The target is a LigA subunit domain-containing protein of the extradiol ring-cleavage dioxygenase LigAB family, from Polyangiaceae: MTKPIPSARLIEFLDRVDDREFTKRFHSTPSAVLKEYGLSKTEGTAIADAEYFKGSSRAEQENALRKMFTQVGLDPDEHAALLKKLADNYDPAW

The starting binder was a nanobody (VHH): QVQLQESGGGLVQAGGSLRLSCAASGSITEPFSMGWYRQAPGKQREFVAISIYGSNKYAGSVKGRFTISRDNAKNTVYLQMNSLEPEDTAVYYCNVGYSLRDYWGQGTQVTVSA

The two are predicted to dock like this:
């Protein structure tokens, strides 16, 4: 019954995964960046949960991203291109 | 530019408790992740616990016994270790993720006697 509704700028935020300077800024001031985009605490936590899997296999990364999308109210099948972009931009050396 | 200072290790009897601390200082605003790894003699370094922004994760072998927490105002991470077992004996290392880099402490020894 309580299906989450994504914040207005959530997709915009996620789509910046290939912006290296933005990504560095997010990983050095996460609270400020999340506030800048108006993201909820739930969204921030879901994003952080997915980041835990950055050193895992591609399949595990994609599974974690599908779970994150569901948690924030994005249908992973409807947003498959964004999910692939995120997975392609996870640094395997991180 | 980021310095880590670990403390809280020592010798304790099985069943006892210890609390580890790691303070990050230097050119640092808000670490994305702070966590703990450990390395026993003759073994590879292994994951123990990590706090990523608002999410905490634990290795299966310590879940329920260890608790990670952060004080963001002090850029300090804590590891409360309860119900310690001899198998927990290791050097414990602090890890901090900041600006897409990993920083490591020099380690603190934890020894759990039977």
């Amino acid at each position: 019954m309580t299906k989450p509704i994504p914040s207005a700028r959530l997709i915009e935020f996620l789509d910046r995964v290939d912006d290296r300077e933005f990504t560095k800024r997010f990983h050095s001031t996460p609270s400020a960046v999340l506030k800048e985009y108006g993201l909820s605490k739930t969204e921030g936590t879901a994003i952080a949960d997915a980041e835990y899997f950055k050193g895992s296999s591609r399949a595990e990364q994609e599974n974690a991203l599908r779970k994150m999308f569901t948690q924030v109210g994005l249908d992973p099948d409807e947003h498959a291109a964004l999910l692939k972009k995120l997975a392609d931009n996870y640094d395997p050396a991180w | 530019q980021v310095q880590l200072q670990e403390s809280g290790g020592g010798l304790v009897q099985a069943g006892g408790s210890l609390r580890l601390s790691c303070a990050a200082s230097g050119s640092i605003t808000e670490p994305f992740s702070m966590g703990w790894y450990r390395q026993a003699p003759g073994k590879q370094r292994e994951f123990v616990a990590i706090s990523i922004y608002g999410s905490n994760k634990y290795a299966g072998s310590v879940k329920g016994r260890f608790t990670i927490s952060r004080d963001n105002a002090k850029n300090t991470v804590y590891l409360q270790m309860n119900s310690l077992e001899p198998e927990d004996t290791a050097v414990y290392y602090c890890n901090v993720g900041y600006s897409l880099r990993d920083y490591w402490g020099q380690g603190t020894q934890v020894t759990v006697s039977a």

The site was a mostly helical surface running from about Thr23 to Tyr52 of the target. The nanobody's CDR3 loop lay against target residues Thr23 to Ser28, CDR1 covered the area around Pro30, and CDR2 reached across to Ala48, Asp49 and Tyr52. Numbering is sequential along each chain and follows no antibody scheme.

Nothing was measured in a lab: every structure was computed, and every outcome was judged from the predicted interface.

## Round 1: Y53T

The bottom line on Y53T was far poorer predicted binding than the starting design. In CDR2, Tyr53 had rested against the target's Pro30, Ser31, Leu34 and Gly44. The variant could not be placed reliably, but threonine was probably too short to span that patch.

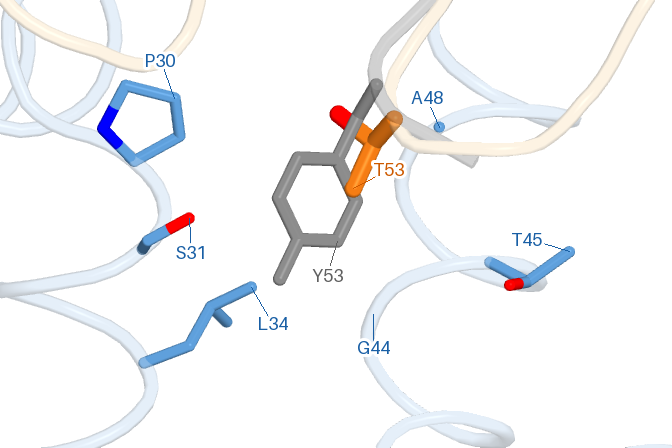
Y53T overlaid on the earlier pose, with the old side chain in gray, the new one in orange, and target residues including Pro30, Leu34 and Gly44 in blue. The close-ups each come from a single predicted structure, whose polar contacts are dashed; the discussion ignores those that don't recur across predictions.

## Round 2: Y98S

With Y98S present, modelled binding appeared greatly diminished. Tyr98 in CDR3 had leaned on the target's Ser28, and with serine there the binder found no dependable position. The ring may have supplied packing or loop support that a small side chain could not.

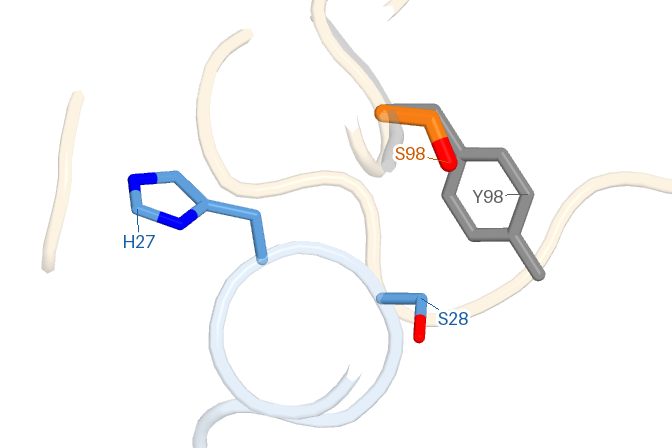
Y98S on the earlier pose, beside target His27 and Ser28.

## Round 3: F32N and I52Y

For binding the target, F32N with I52Y was predicted to be far inferior to the best design so far, still the starting one. Phe32 in CDR1 had nestled among the target's Phe26, His27, Pro30 and Glu51, while Ile52 in CDR2 met the target's Ala48 and Tyr52. No trustworthy complex emerged. Lost aromatic packing, crowding by the new tyrosine, or both could have been responsible.

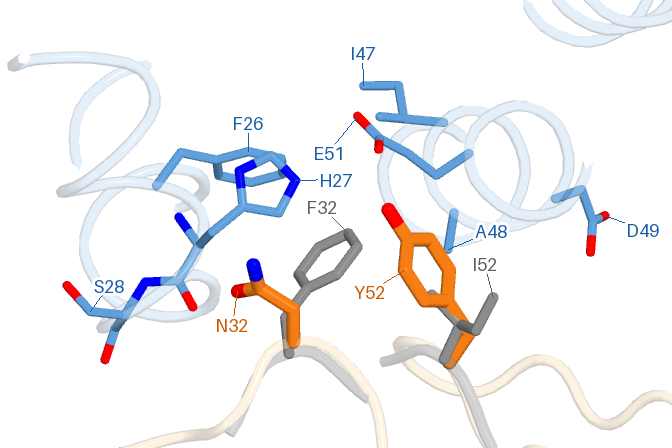
F32N and I52Y on the earlier pose, with target Phe26, His27, Ala48 and Glu51.

## Round 4: F32Q and Y53M

The verdict on F32Q with Y53M was much weaker computed binding. Both original rings had touched the target's Pro30, and their flexible replacements left the binder's placement uncertain. Losing those broad, flat surfaces was a plausible cause, though the two effects could not be separated.

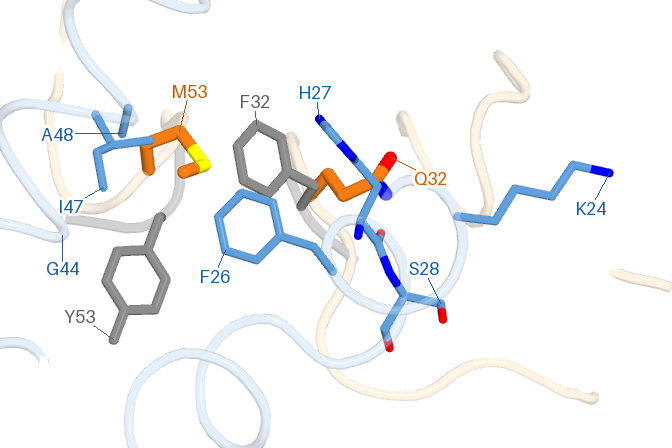
F32Q and Y53M on the earlier pose, near target Phe26, His27, Gly44 and Ala48.

## Round 5: S55P and S99A

In the presence of S55P and S99A, predicted binding was diminished. Ser55 in CDR2 had hydrogen-bonded to the target's Asp49, and Ser99 in CDR3 had paired backbone to backbone with the target's His27. Alanine can in principle keep a backbone bond, whereas proline removes a hydroxyl and constrains the loop. Without a reliable structure, however, neither edit could be singled out.

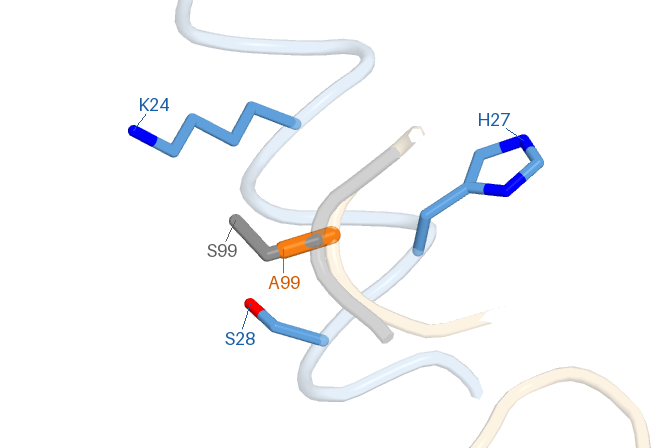
S99A beside target Lys24, His27 and Ser28.

## Round 6: Y53F

In terms of predicted binding, Y53F made the nanobody superior to the best design so far. Without its hydroxyl, the ring kept the target's Pro30 but traded Ser31, Leu34 and Gly44 for Phe26 and Ala48. Together with the threonine result, this suggested that the patch suited a large, nonpolar side chain. Y53F was carried forward.

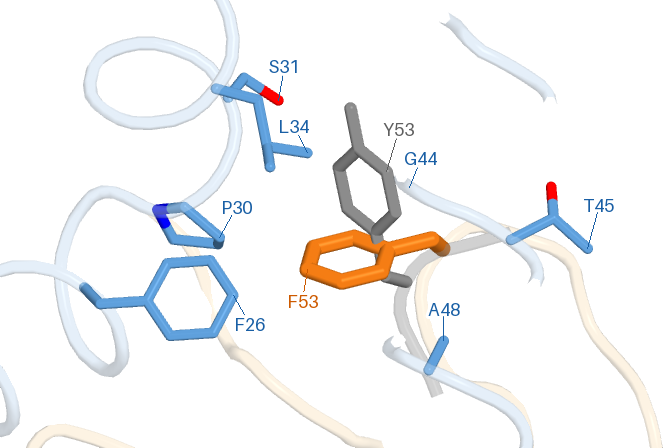
Y53F among target Phe26, Pro30, Leu34 and Ala48.

## Round 7: S51Q and S99L

S51Q with S99L came down to far poorer predicted binding than the Phe53 design. Ser51 in CDR2 had only grazed the target's Tyr52, while the binder's Ser99 made its backbone bond to target His27. The new arrangement was unresolved, but either larger side chain might have distorted its loop.

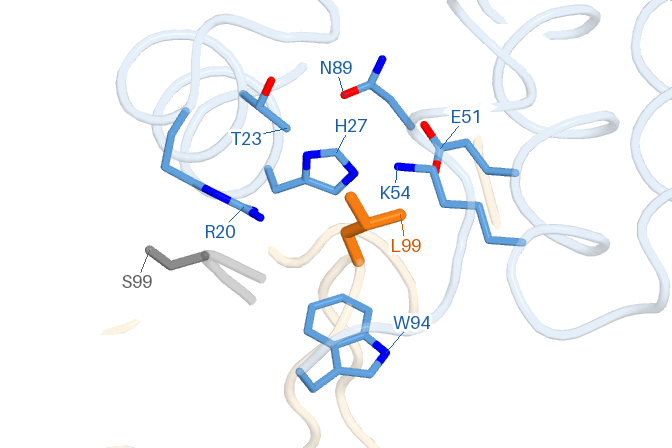
S99L on the earlier pose, with target Thr23, His27, Glu51 and Trp94.

## Round 8: G97L

With G97L in place, modelled binding appeared reduced. Gly97 in CDR3 had made no consistent contact, and leucine merely brushed the target's His27, so the contacts did not explain the loss. Perhaps the loop relied on glycine's small size or backbone freedom.

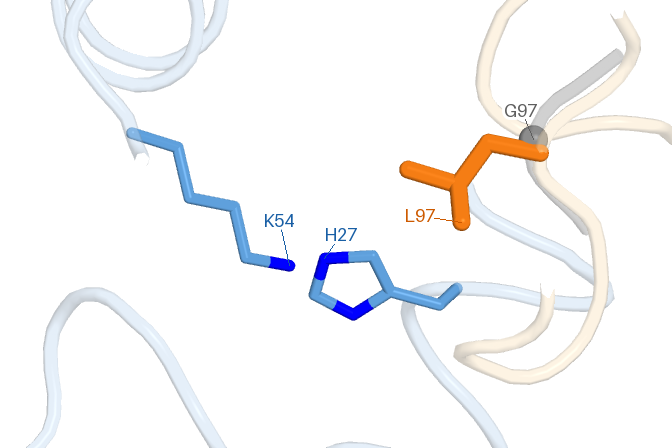
G97L near target His27 and Lys54.

## Round 9: F32Y and S55Y

As a binder, the variant with F32Y and S55Y was expected to fall far below the best design so far. One edit added a hydroxyl to the ring lying against the target's Phe26 and Pro30. The other put a bulky ring where Ser55 had bonded to target Asp49 and made a backbone hydrogen bond with target Tyr52. Either could have crowded the interface, though no convincing pose was available to check.

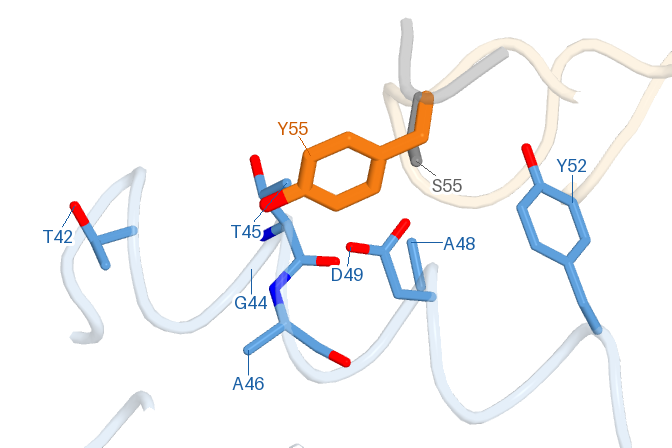
S55Y on the earlier pose, near target Thr45, Asp49 and Tyr52.

## Round 10: L100D

The upshot of L100D was much poorer computed binding. Leu100 in CDR3 had lain against the target's Arg20, Thr23, Lys24 and His27. Aspartate might seem a natural partner for those basic residues, yet the binder's position became uncertain. Leucine had probably been using their nonpolar portions, such as the long carbon stems of arginine and lysine.

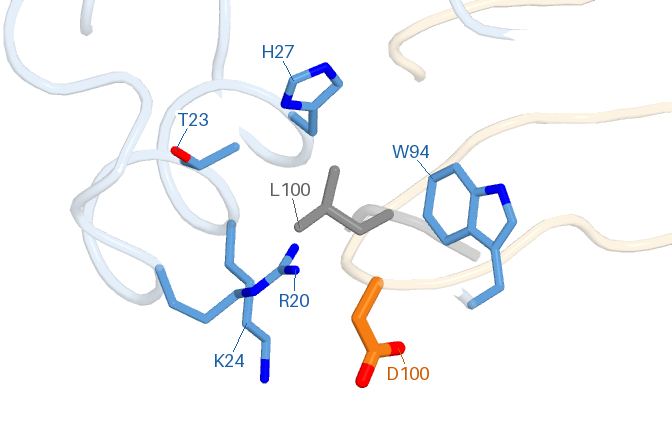
L100D on the earlier pose, among target Arg20, Thr23, Lys24 and His27.

## Round 11: T29D

Once T29D was introduced, predicted binding dropped sharply. Thr29 in CDR1 had hydrogen-bonded to the backbone of the target's Ser28. The variant gave no reliable complex, possibly because aspartate brings a charge and cannot donate a hydrogen bond as threonine's hydroxyl can.

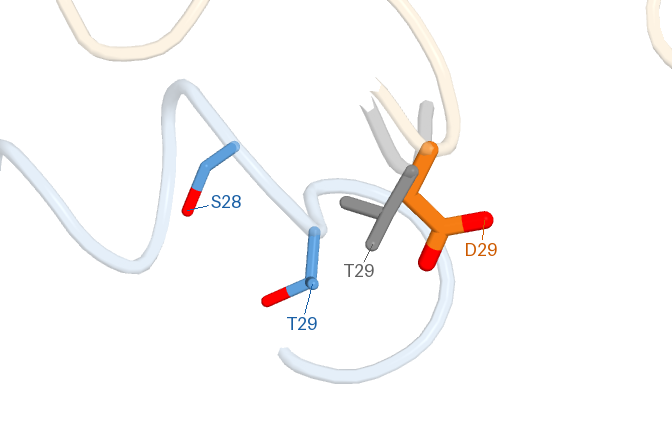
T29D on the earlier pose, beside target Ser28 and Thr29.

## Round 12: S33Y

In terms of modelled binding, S33Y left the nanobody about on par with the best design so far. Neither side chain at this CDR1 position touched the target consistently. The binder's Ser99 gained a hydrogen bond to target Ser28 without evident benefit, and the edit was not kept.

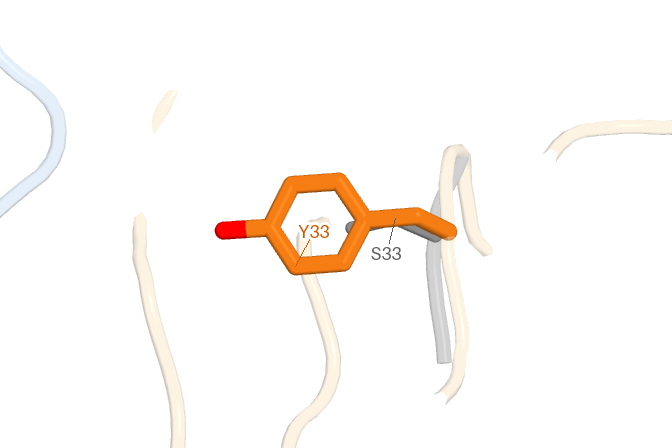
S33Y, with no target residue close enough to be drawn.

## Round 13: S55K and S99Y

The bottom line on S55K with S99Y was far weaker predicted binding. The two serines had bonded to the target's Asp49 and His27, respectively. Lysine could in theory pair with that aspartate, but no dependable pose supported the idea. One or both positions may have lacked room for a large residue.

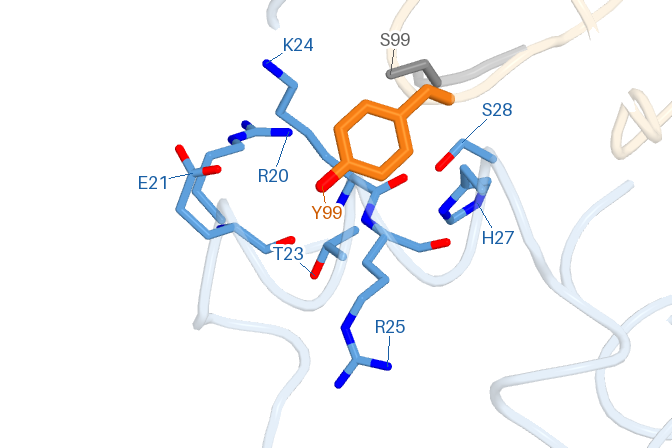
S99Y on the earlier pose, near target Thr23, Lys24, His27 and Ser28.

## Round 14: Y98L and L100Y

With Y98L and L100Y together, computed binding appeared greatly reduced. The edits swapped the CDR3 tyrosine at target Ser28 with the leucine at target Thr23 and Lys24, and the binder could no longer be placed with confidence. The loop's composition was unchanged, so shape at one or both spots apparently mattered.

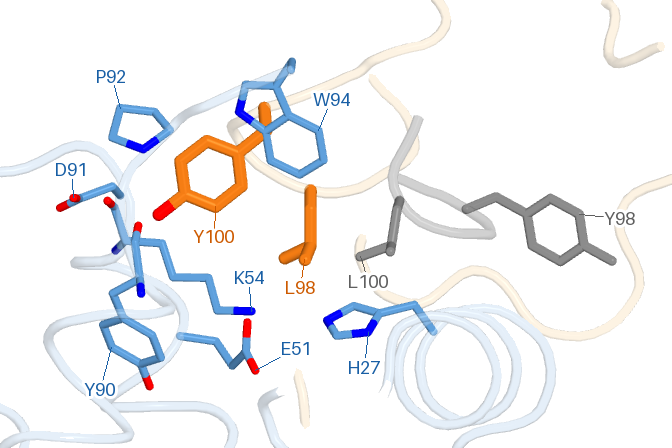
Y98L and L100Y on the earlier pose, with target His27, Glu51, Lys54 and Trp94.

## Round 15: L100V

For binding, L100V was predicted to leave the nanobody far behind the best design so far. Valine is nonpolar like leucine, but it is shorter and branches closer to the backbone. Its contacts were uncertain, and it likely could not fill leucine's place against the target's Arg20, Thr23, Lys24 and His27.

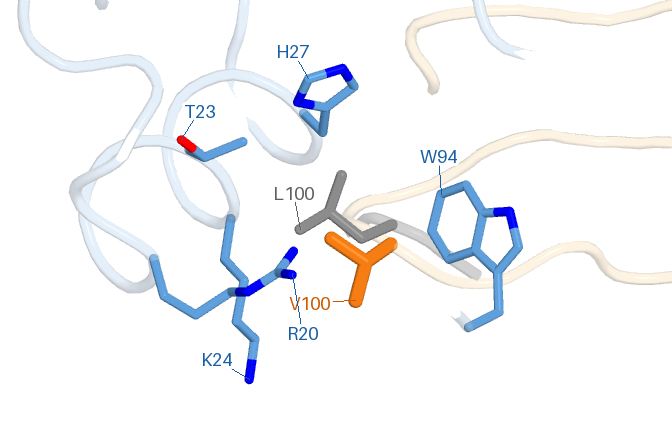
L100V on the earlier pose, facing target Arg20, Thr23, Lys24 and His27.

## Round 16: T29L and I52L

The verdict on T29L with I52L was much poorer modelled binding. The first edit removed the hydroxyl that had bonded to the target's Ser28 backbone, and the second reshaped a side chain that had fitted against target Ala48 and Tyr52. No clear pose resulted. Round 11 made the lost hydroxyl a suspect, without clearing I52L.

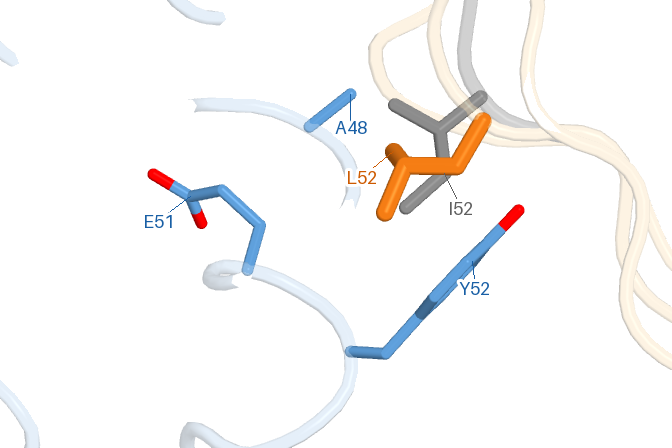
I52L on the earlier pose, near target Ala48, Glu51 and Tyr52.

## Round 17: I50L and G54E

In the presence of I50L and G54E, both in CDR2, predicted binding was enhanced. Leu50 still lay against the target's Tyr52, though without the backbone hydrogen bond seen for Ile50. Where Gly54 had made no lasting contact, Glu54 reached the target's Lys41 and formed a salt bridge.

Nearby, the binder's Phe32 picked up target Ala48, and its Phe53 exchanged target Phe26 for Gly44 and Thr45. The new charge pair was an appealing explanation, but neither edit was tried alone. Both were carried forward.

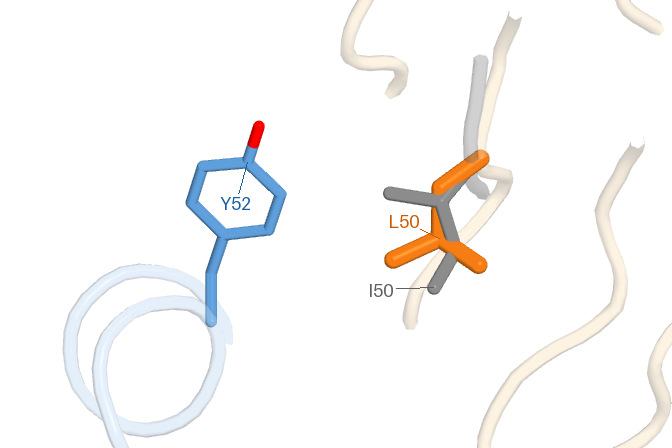
I50L beside target Tyr52.

## Round 18: S55T and Y98W

In terms of expected binding, S55T with Y98W made the nanobody far inferior to the best design so far. Threonine kept a hydroxyl at the position facing target Asp49, and tryptophan kept a ring at the one facing target Ser28. Even so, the complex became uncertain, perhaps because of the extra bulk at either site.

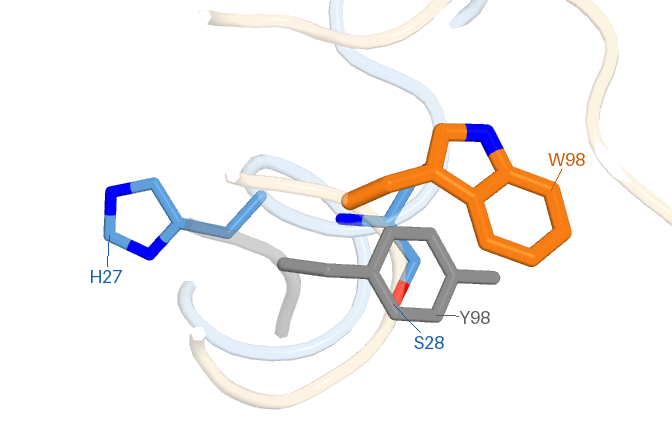
Y98W beside target His27 and Ser28.

## The final design

The best design overall came from round 17 and carried I50L, Y53F and G54E. Its interface was modelled with confidence, and its predicted binding was far better than at the start.

Its sequence was: QVQLQESGGGLVQAGGSLRLSCAASGSITEPFSMGWYRQAPGKQREFVALSIFESNKYAGSVKGRFTISRDNAKNTVYLQMNSLEPEDTAVYYCNVGYSLRDYWGQGTQVTVSA

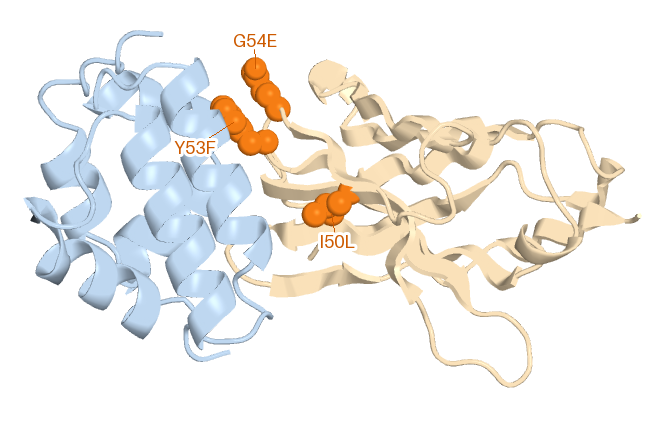
The final complex, with the target in pale blue, the binder in pale orange, and the side chains changed by I50L, Y53F and G54E as orange spheres.

## What this target wants

The predictions favored a nonpolar center, with phenylalanines at binder positions 32 and 53 around the target's Pro30 and Ala48, and the binder's Phe47, Leu50 and Ile52 against target Tyr52. In CDR3, they favored Tyr98 on target Ser28 and a full-length leucine at position 100 against target Thr23, Lys24 and His27.

Polar contacts surrounded that center. The binder's Thr29 and Glu30 hydrogen-bonded to the target's Ser28 to Ser31 stretch, its Ser99 backbone paired with target His27, and its Ser55 and Lys57 engaged target Asp49. Binder Glu54 met target Lys41, although its benefit was seen only alongside Leu50.

The predictions argued against shrinking the side chains at binder positions 53, 98 or 100, placing aspartate at 29 or 100, or putting leucine in place of Gly97. Every paired edit involving the binder's Phe32, Ile52, Ser55 or Ser99 also fared worse, so those residues looked safest left alone, even though their individual contributions were never isolated.